# Designing a minibinder against UPF0235 protein KF833_05700

The target is the bacterial UPF0235 protein KF833_05700. Its binding site combines arginine-rich strands and loops with a nonpolar, proline-containing patch.

Target sequence: MSVPPPCIRETAHGVDLILRVRPRASRNRIGPPEGDALAVWVTAPPVDAAANEAVLHLLAEALGRRRGDLALMKGATARRKVVRVAGLTGEQVLARLQPASPELDPAMGRAK

The starting binder has 63 residues and meets the site with two helices.

Starting sequence: SLEELEEELDFLWPALAKLHKAEEALRKAGETRAARRVSRLIDEVQARFNEVGDEEEAEIAAQ

Predicted starting complex, target first:
């Protein structure tokens, strides 16, 4: 399929990611880019801006973007969130969010 | 159902947020014993959140 999943939406202002967030997880993690919402785990608690900032930083790192290229559009106090990403197409976002292959990912240390 | 799991998680998130804020306020007030009781409740509710969240992910994966 060449079309990004429903959790990755191209808009006139960038790409919107629809998220379901798990706070106080044992580690930060991004689930597969499939379905209606992208699963995101963060170690941060669900208080004030802590979870929101953790989500934004995790996604920025995964997408090779700066923190300033991402904005929380919806869900500041909710498990379901919408994050806007500037500077990438939906296909680029989809590609960058693919779970790493076991044979490839340890060697794909892109920032290493 | 998946919808029921999502609804429960949507309810539990703001509950956890409020409990965390209450714990912090009690600690700042020097109410250490009360803060510890709230902390234990946080752990209990977080465990339930995690259980329901794990079930949600399993049901999504089974689709």
């Amino acid at each position: 399929m060449s079309v990004p999943p429903p959790c990755i939406r191209e808009t006139a202002h960038g790409v919107d990611l629809i998220l379901r967030v798990r706070p106080r997880a044992s580690r930060n993690r991004i689930g597969p880019p499939e379905g209606d919402a992208l699963a995101v785990w963060v170690t941060a608690p669900p208080v004030d801006a802590a979870a929101n900032e953790a989500v934004l930083h995790l996604l920025a790192e995964a997408l090779g973007r700066r923190r300033g290229d991402l904005a929380l559009m919806k869900g500041a106090t909710a498990r379901r969130k919408v994050v806007r990403v500037a500077g990438l197409t939906g296909e680029q976002v989809l590609a960058r969010l693919q779970p790493a292959s076991p044979e490839l990912d340890p060697a794909m240390g892109r920032a290493k | 159902s998946l919808e029921e799991l999502e609804e429960e998680l949507d309810f539990l998130w703001p509950a956890l947020a409020k409990l965390h804020k209450a714990e912090e306020a009690l600690r700042k007030a020097g109410e250490t014993r009360a803060a510890r009781r709230v902390s234990r409740l946080i752990d209990e509710v977080q465990a339930r959140f995690n259980e329901v969240g794990d079930e949600e992910e399993a049901e999504i994966a089974a689709q």

Every structure and outcome here is a model's prediction, unverified by experiment. Each step mutates the current lead, the best design so far, and is compared with it.

## Gly53Trp

What is the expected binding outcome of Gly53Trp? Probably improved binding.

Gly53, on the binder's second helix, offers only a backbone hydrogen bond to the target's Arg22. Tryptophan lies against target Arg20, Val21, Arg22, Ala39 and Trp41. Its broad ring likely helps by covering strand surface that glycine leaves bare. This design becomes the current lead.

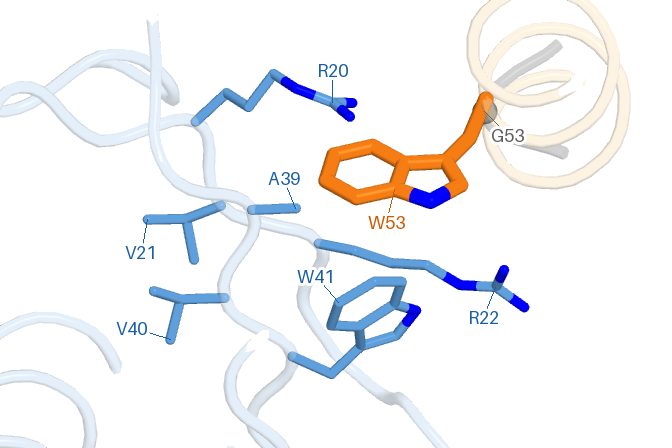
Gly53Trp beside target Arg20, Arg22 and Trp41, with the old side chain gray, the new one orange and target residues blue. These views use one predicted model apiece and draw its polar contacts as dashes; the text follows the consensus of the predictions, so the two can differ.

## Glu57Phe

Would you expect Glu57Phe to help this binder engage the target? No, it is predicted to hinder engagement.

One turn further along, Glu57 forms a salt bridge with target Arg20. Phenylalanine trades this for packing against target Ala39 and Trp41, apparently too little to repay the lost charge pair. Glu57 stays.

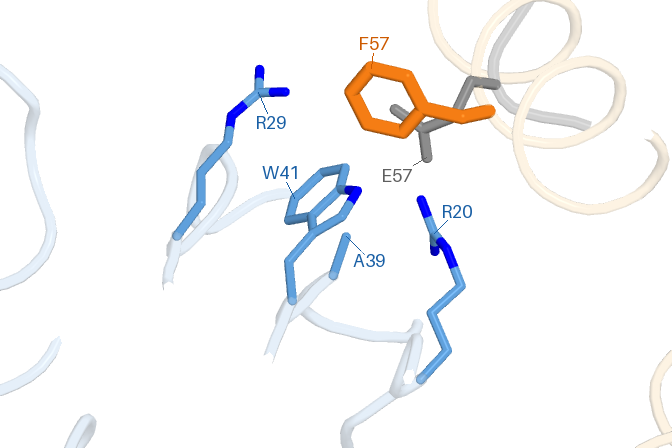
Glu57Phe with target Arg20, Ala39 and Trp41.

## Ala17Gly/Phe49Val

Would Ala17Gly/Phe49Val tighten or loosen the grip on the target? Loosen it greatly, the model predicts.

Ala17, on the first helix, grazes target Pro46 and Val47, while Phe49, on the second, rests on target Arg22 and Pro23. The variant cannot be placed reliably and is dropped. Both residues shrink and both replacements suit helices less well, so either could be responsible.

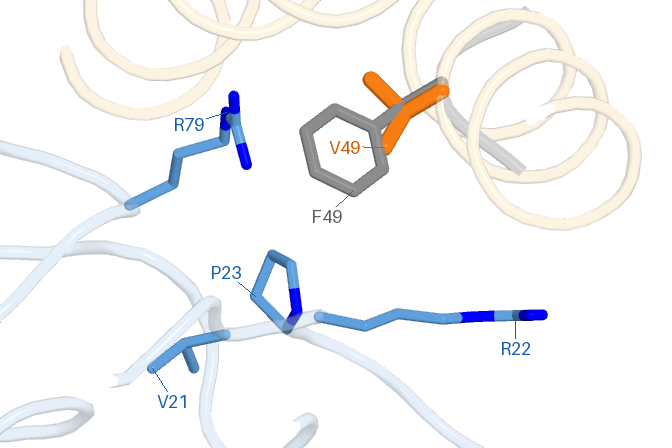
Phe49Val laid onto the earlier design's pose, near target Arg22 and Pro23.

## His20Tyr/Asn50Glu

What is the expected binding outcome of His20Tyr/Asn50Glu? Probably stronger binding.

On the first helix, Tyr20 keeps histidine's packing against target Arg24, Pro45, Pro46 and Val47 and adds a hydrogen bond to that arginine. On the second, Glu50 turns a hydrogen bond with target Arg22 into a salt bridge. Both suit arginine partners, though their contributions cannot be separated. The pair joins the current lead.

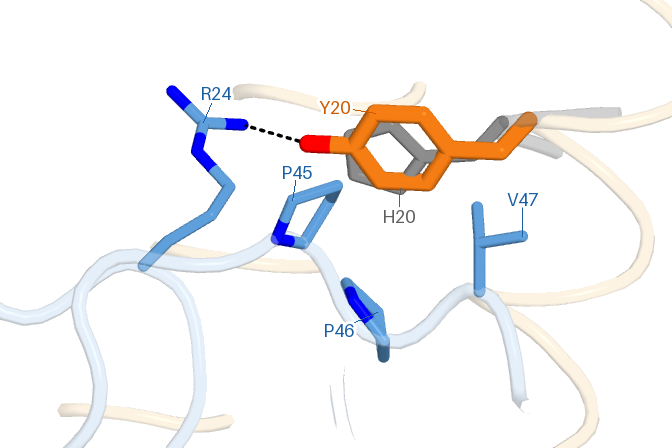
His20Tyr with target Arg24, Pro45, Pro46 and Val47.

## Ala17Asn

Would you expect Ala17Asn to help the binder engage? No, predicted engagement seems unaffected.

Where alanine only brushes target Pro46, asparagine hydrogen-bonds to that residue's backbone and to target Asp48. These bonds may merely replace ones made with water. Ala17 stays.

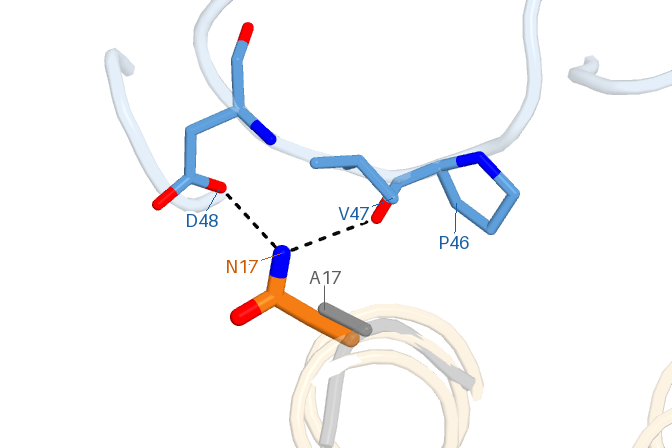
Ala17Asn with target Pro46, Val47 and Asp48.

## Glu56Leu

Would Glu56Leu tighten or loosen the grip? Neither, according to the model.

Glu56, on the second helix, pairs with target Arg20 and Arg79. Leucine gives up those salt bridges but leans on Arg20, while binder Glu6 gains packing against target Arg79. Nonpolar contact may offset the lost attraction. The current lead stands.

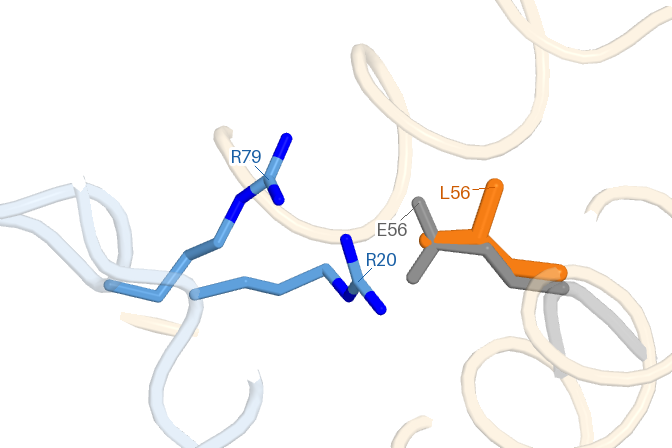
Glu56Leu with target Arg20 and Arg79.

## Tyr20Leu/Trp53Asp

What is the expected binding outcome of Tyr20Leu/Trp53Asp? Probably unchanged binding.

Leu20 still touches target Arg24, Pro46 and Val47 but lacks tyrosine's hydrogen bond. Asp53 exchanges tryptophan's broad coverage for salt bridges to target Arg22 and Arg79, while binder Asp10 and Glu50 lose theirs. New packing of binder Trp13 on target Thr77 and binder Lys21 on target Val47 may compensate. Neither mutation is kept.

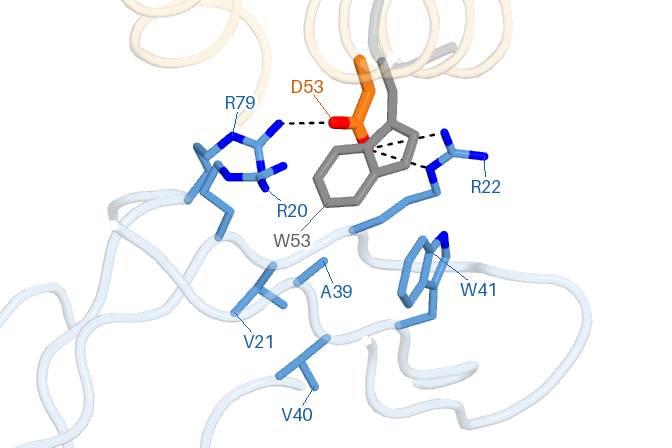
Trp53Asp with target Arg20, Arg22, Trp41 and Arg79.

## Leu9Ala/Ala17Asp

Would you expect Leu9Ala/Ala17Asp to help engagement? No, it is predicted to hinder it.

On the first helix, Ala9 still meets target Arg79, with less side chain than leucine. Asp17 reaches target Val47 and hydrogen-bonds to the backbone of target Asp48, but brings negative charges together. Binder Glu50 also loses its salt bridge. Repulsion or thinner packing could explain the setback, and the pair is dropped.

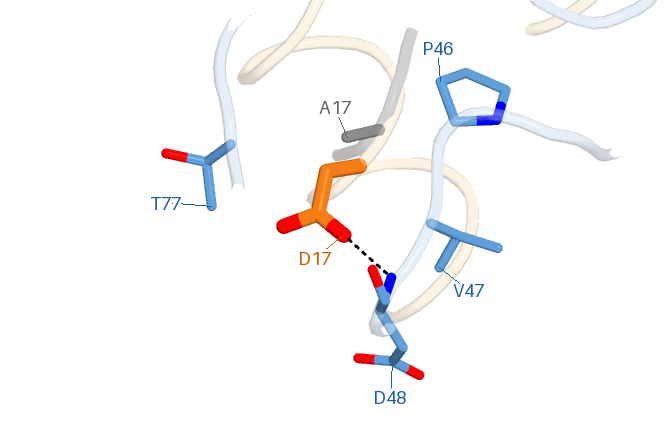
Ala17Asp with target Val47 and Asp48.

## Trp53Asp

Would Trp53Asp tighten or loosen the grip? Loosen it sharply, in the model.

The ring's packing across the target's strands disappears, leaving a salt bridge to target Arg79, and binder Asp10 and Glu50 again lose theirs. This suggests that the ring matters when position 20 is tyrosine. With Leu20, Asp53 also reaches target Arg22, though the contacts do not fully explain why that combination fares so much better. Trp53 stays.

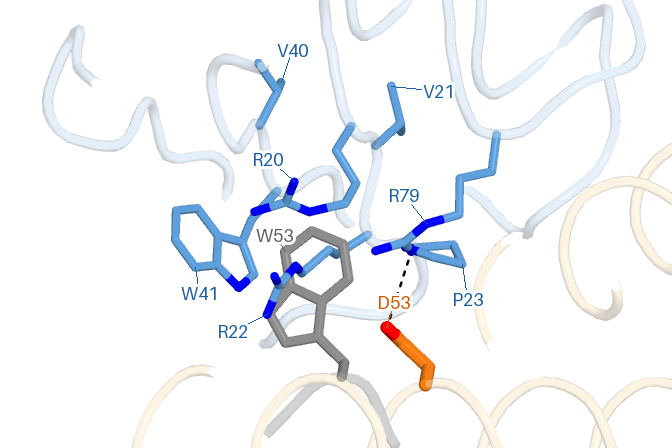
Trp53Asp with target Arg20, Val21, Trp41 and Arg79.

## Leu16Ala/Ala17Leu

What is the expected binding outcome of Leu16Ala/Ala17Leu? Probably diminished binding.

This moves bulk one position along the first helix. Ala16 all but loses leucine's contact with target Pro46, while Leu17 reaches target Val47 and Thr77. Binder Gln46 also loses its hydrogen bond to the backbone of target Pro23. The bulk seems better placed at 16, although neither mutation is isolated. Both are discarded.

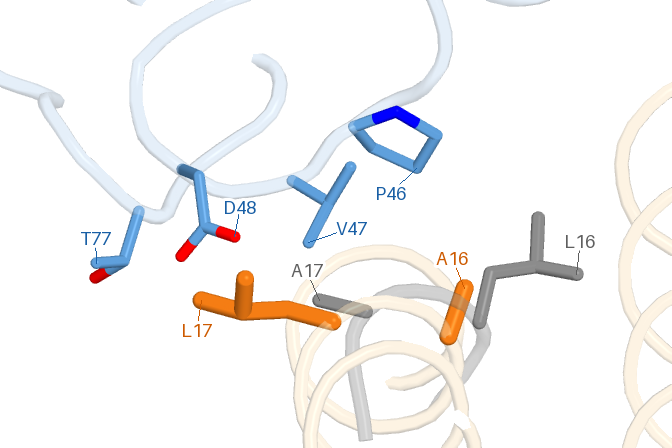
Leu16Ala/Ala17Leu with target Pro46, Val47 and Thr77.

## Phe49Tyr/Glu56Lys

Would you expect Phe49Tyr/Glu56Lys to help engagement? No, modelled engagement stays about the same.

Tyr49 preserves the ring against target Arg22 and Pro23, and adds contact with target Arg79 and a hydrogen bond to the backbone of target Val21. Lys56 leaves target Arg20 and Arg79 to pair with target Glu34. Binder Glu50 and Glu57 lose salt bridges, while Glu6 gains one with target Arg20. Gains and losses appear to cancel, and the current lead stands.

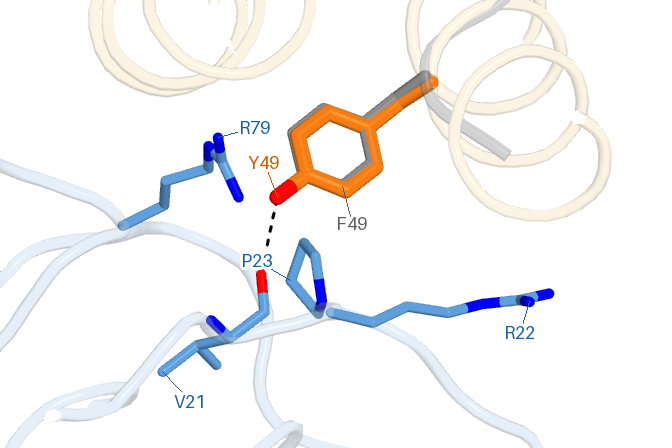
Phe49Tyr with target Val21, Arg22, Pro23 and Arg79.

## Asp54Glu

Would Asp54Glu tighten or loosen the grip? Neither, the prediction suggests.

Asp54, on the second helix, hardly reaches target Arg22 in the current lead, whereas the longer glutamate forms a salt bridge. Binder Glu50 already pairs with that arginine, so another partner may add little. Asp54 stays.

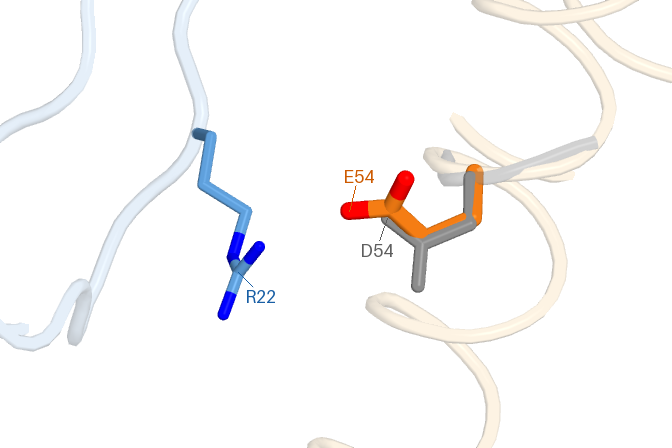
Asp54Glu with target Arg22.

## Glu6Pro/Leu16Arg

What is the expected binding outcome of Glu6Pro/Leu16Arg? Probably much weaker binding.

In the current lead, Glu6 makes a backbone hydrogen bond with target Arg79, and Leu16 covers target Pro46. The variant has no dependable placement and is dropped. Proline may distort the first helix, and arginine may suit neither the nonpolar patch nor its positive surroundings.

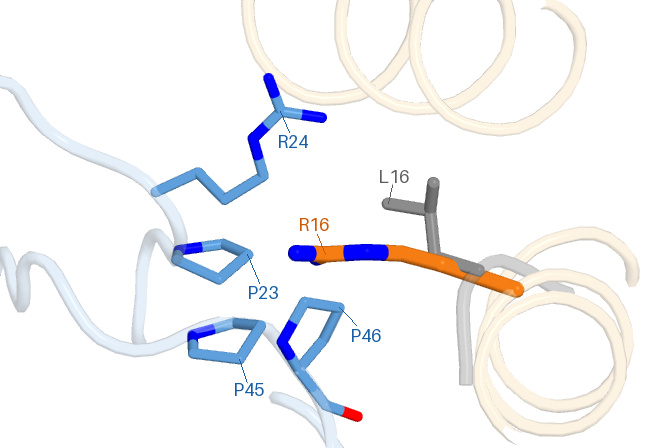
Leu16Arg laid onto the earlier design's pose, near target Arg24 and Pro46.

## Glu6Met

Would you expect Glu6Met to help engagement? Yes, it is predicted to help.

Met6 retains the backbone hydrogen bond with target Arg79 and adds packing against target Arg80, which also gains a salt bridge from binder Asp10. Methionine favors helices, and its flexible chain plausibly fits along the arginine's nonpolar stem. This becomes the current lead.

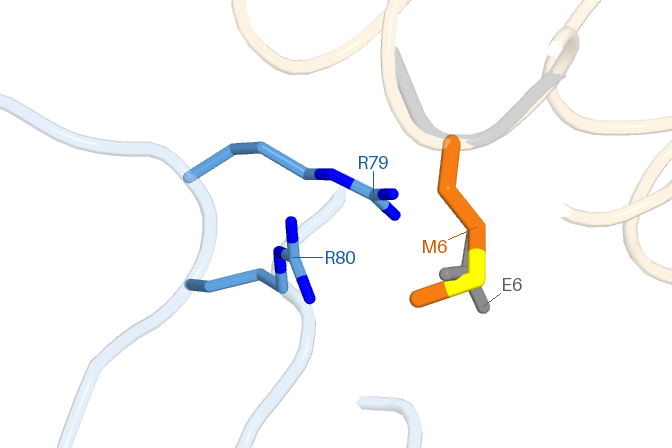
Glu6Met with target Arg79 and Arg80.

## Glu56Lys

Would Glu56Lys tighten or loosen the grip? Loosen it severely, the model predicts.

Glu56 now lies against target Arg20 and pairs with both it and target Arg79. With lysine, no trustworthy binding arrangement emerges, possibly because a positive charge faces those arginines. The earlier design that tolerates Lys56 has Tyr49 and Glu6, either of which might cushion the reversal. Glu56 stays.

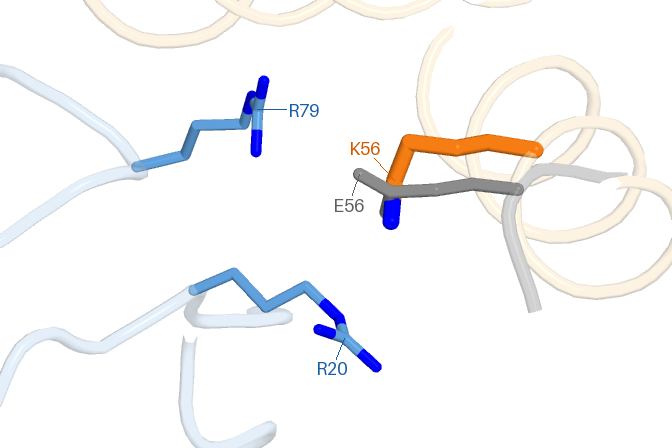
Glu56Lys with target Arg20 and Arg79.

## Phe49Leu/Glu50Leu

What is the expected binding outcome of Phe49Leu/Glu50Leu? Probably far weaker binding.

The pair removes both the ring against target Arg22 and Pro23 and a salt bridge to Arg22. The model cannot settle on a complex, and the variant is dropped. As with Val49, losing the ring accompanies a steep decline, but another mutation again prevents assigning blame.

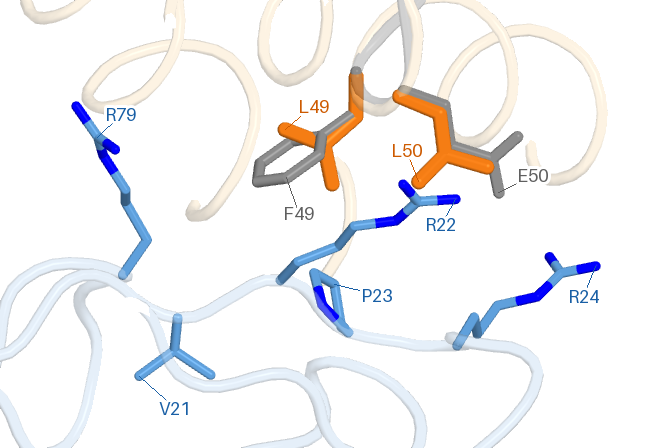
Phe49Leu/Glu50Leu laid onto the earlier design's pose, near target Arg22 and Pro23.

## Tyr20Lys

Would you expect Tyr20Lys to help engagement? No, it is predicted to hinder it greatly.

Lysine loses tyrosine's packing on target Pro45, Pro46 and Val47, and replaces the hydrogen bond to target Arg24 with a nearby like charge. Binder Trp53 also slips off target Ala39 and Trp41. Repulsion and lost packing probably combine, so Tyr20 stays.

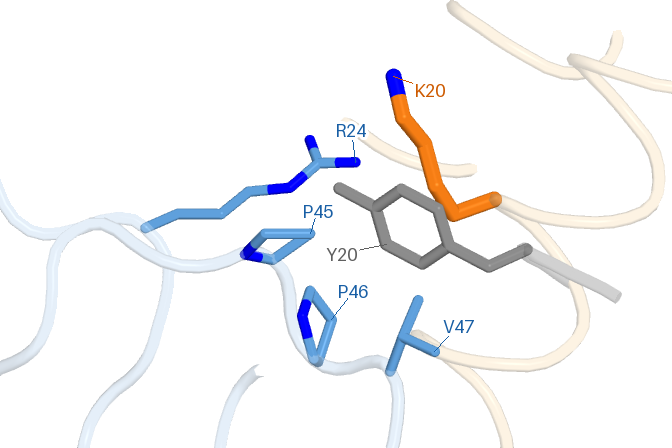
Tyr20Lys with target Arg24, Pro45, Pro46 and Val47.

## What this target wants from a binder

The best design carries Glu6Met/His20Tyr/Asn50Glu/Gly53Trp. Its interface is modelled with confidence, and it is predicted to bind far better than the starting design.

Final sequence: SLEELMEELDFLWPALAKLYKAEEALRKAGETRAARRVSRLIDEVQARFEEVWDEEEAEIAAQ

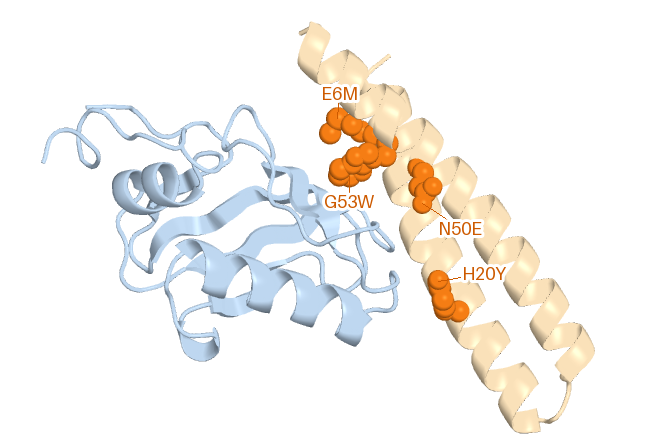
The final complex, with the target pale blue, the binder pale orange and side chains that differ from the start as orange spheres.

The predictions favor large side chains covering the target's nonpolar surfaces and arginine stems: tryptophan at binder position 53, methionine at 6, leucine at 16, an uncharged residue such as tyrosine at 20, and probably an aromatic ring at 49. Binder Trp13 nestles among target Val21, Pro23, Pro46 and Arg79, but is never mutated, so its importance is inferred from contacts alone.

Around this packing, the predictions favor acidic partners for the target's arginines, notably binder Glu57, with Asp10, Glu50 and Glu56 also forming salt bridges. Position 56 accepts leucine too, and additional polar contacts at 17 or 54 bring no clear gain.

The changes to avoid are lysine at 20 and, without accompanying mutations, lysine at 56 or aspartate at 53. Paired mutations also suggest caution with an acid near target Asp48 and with glycine or proline inside the binder's helices.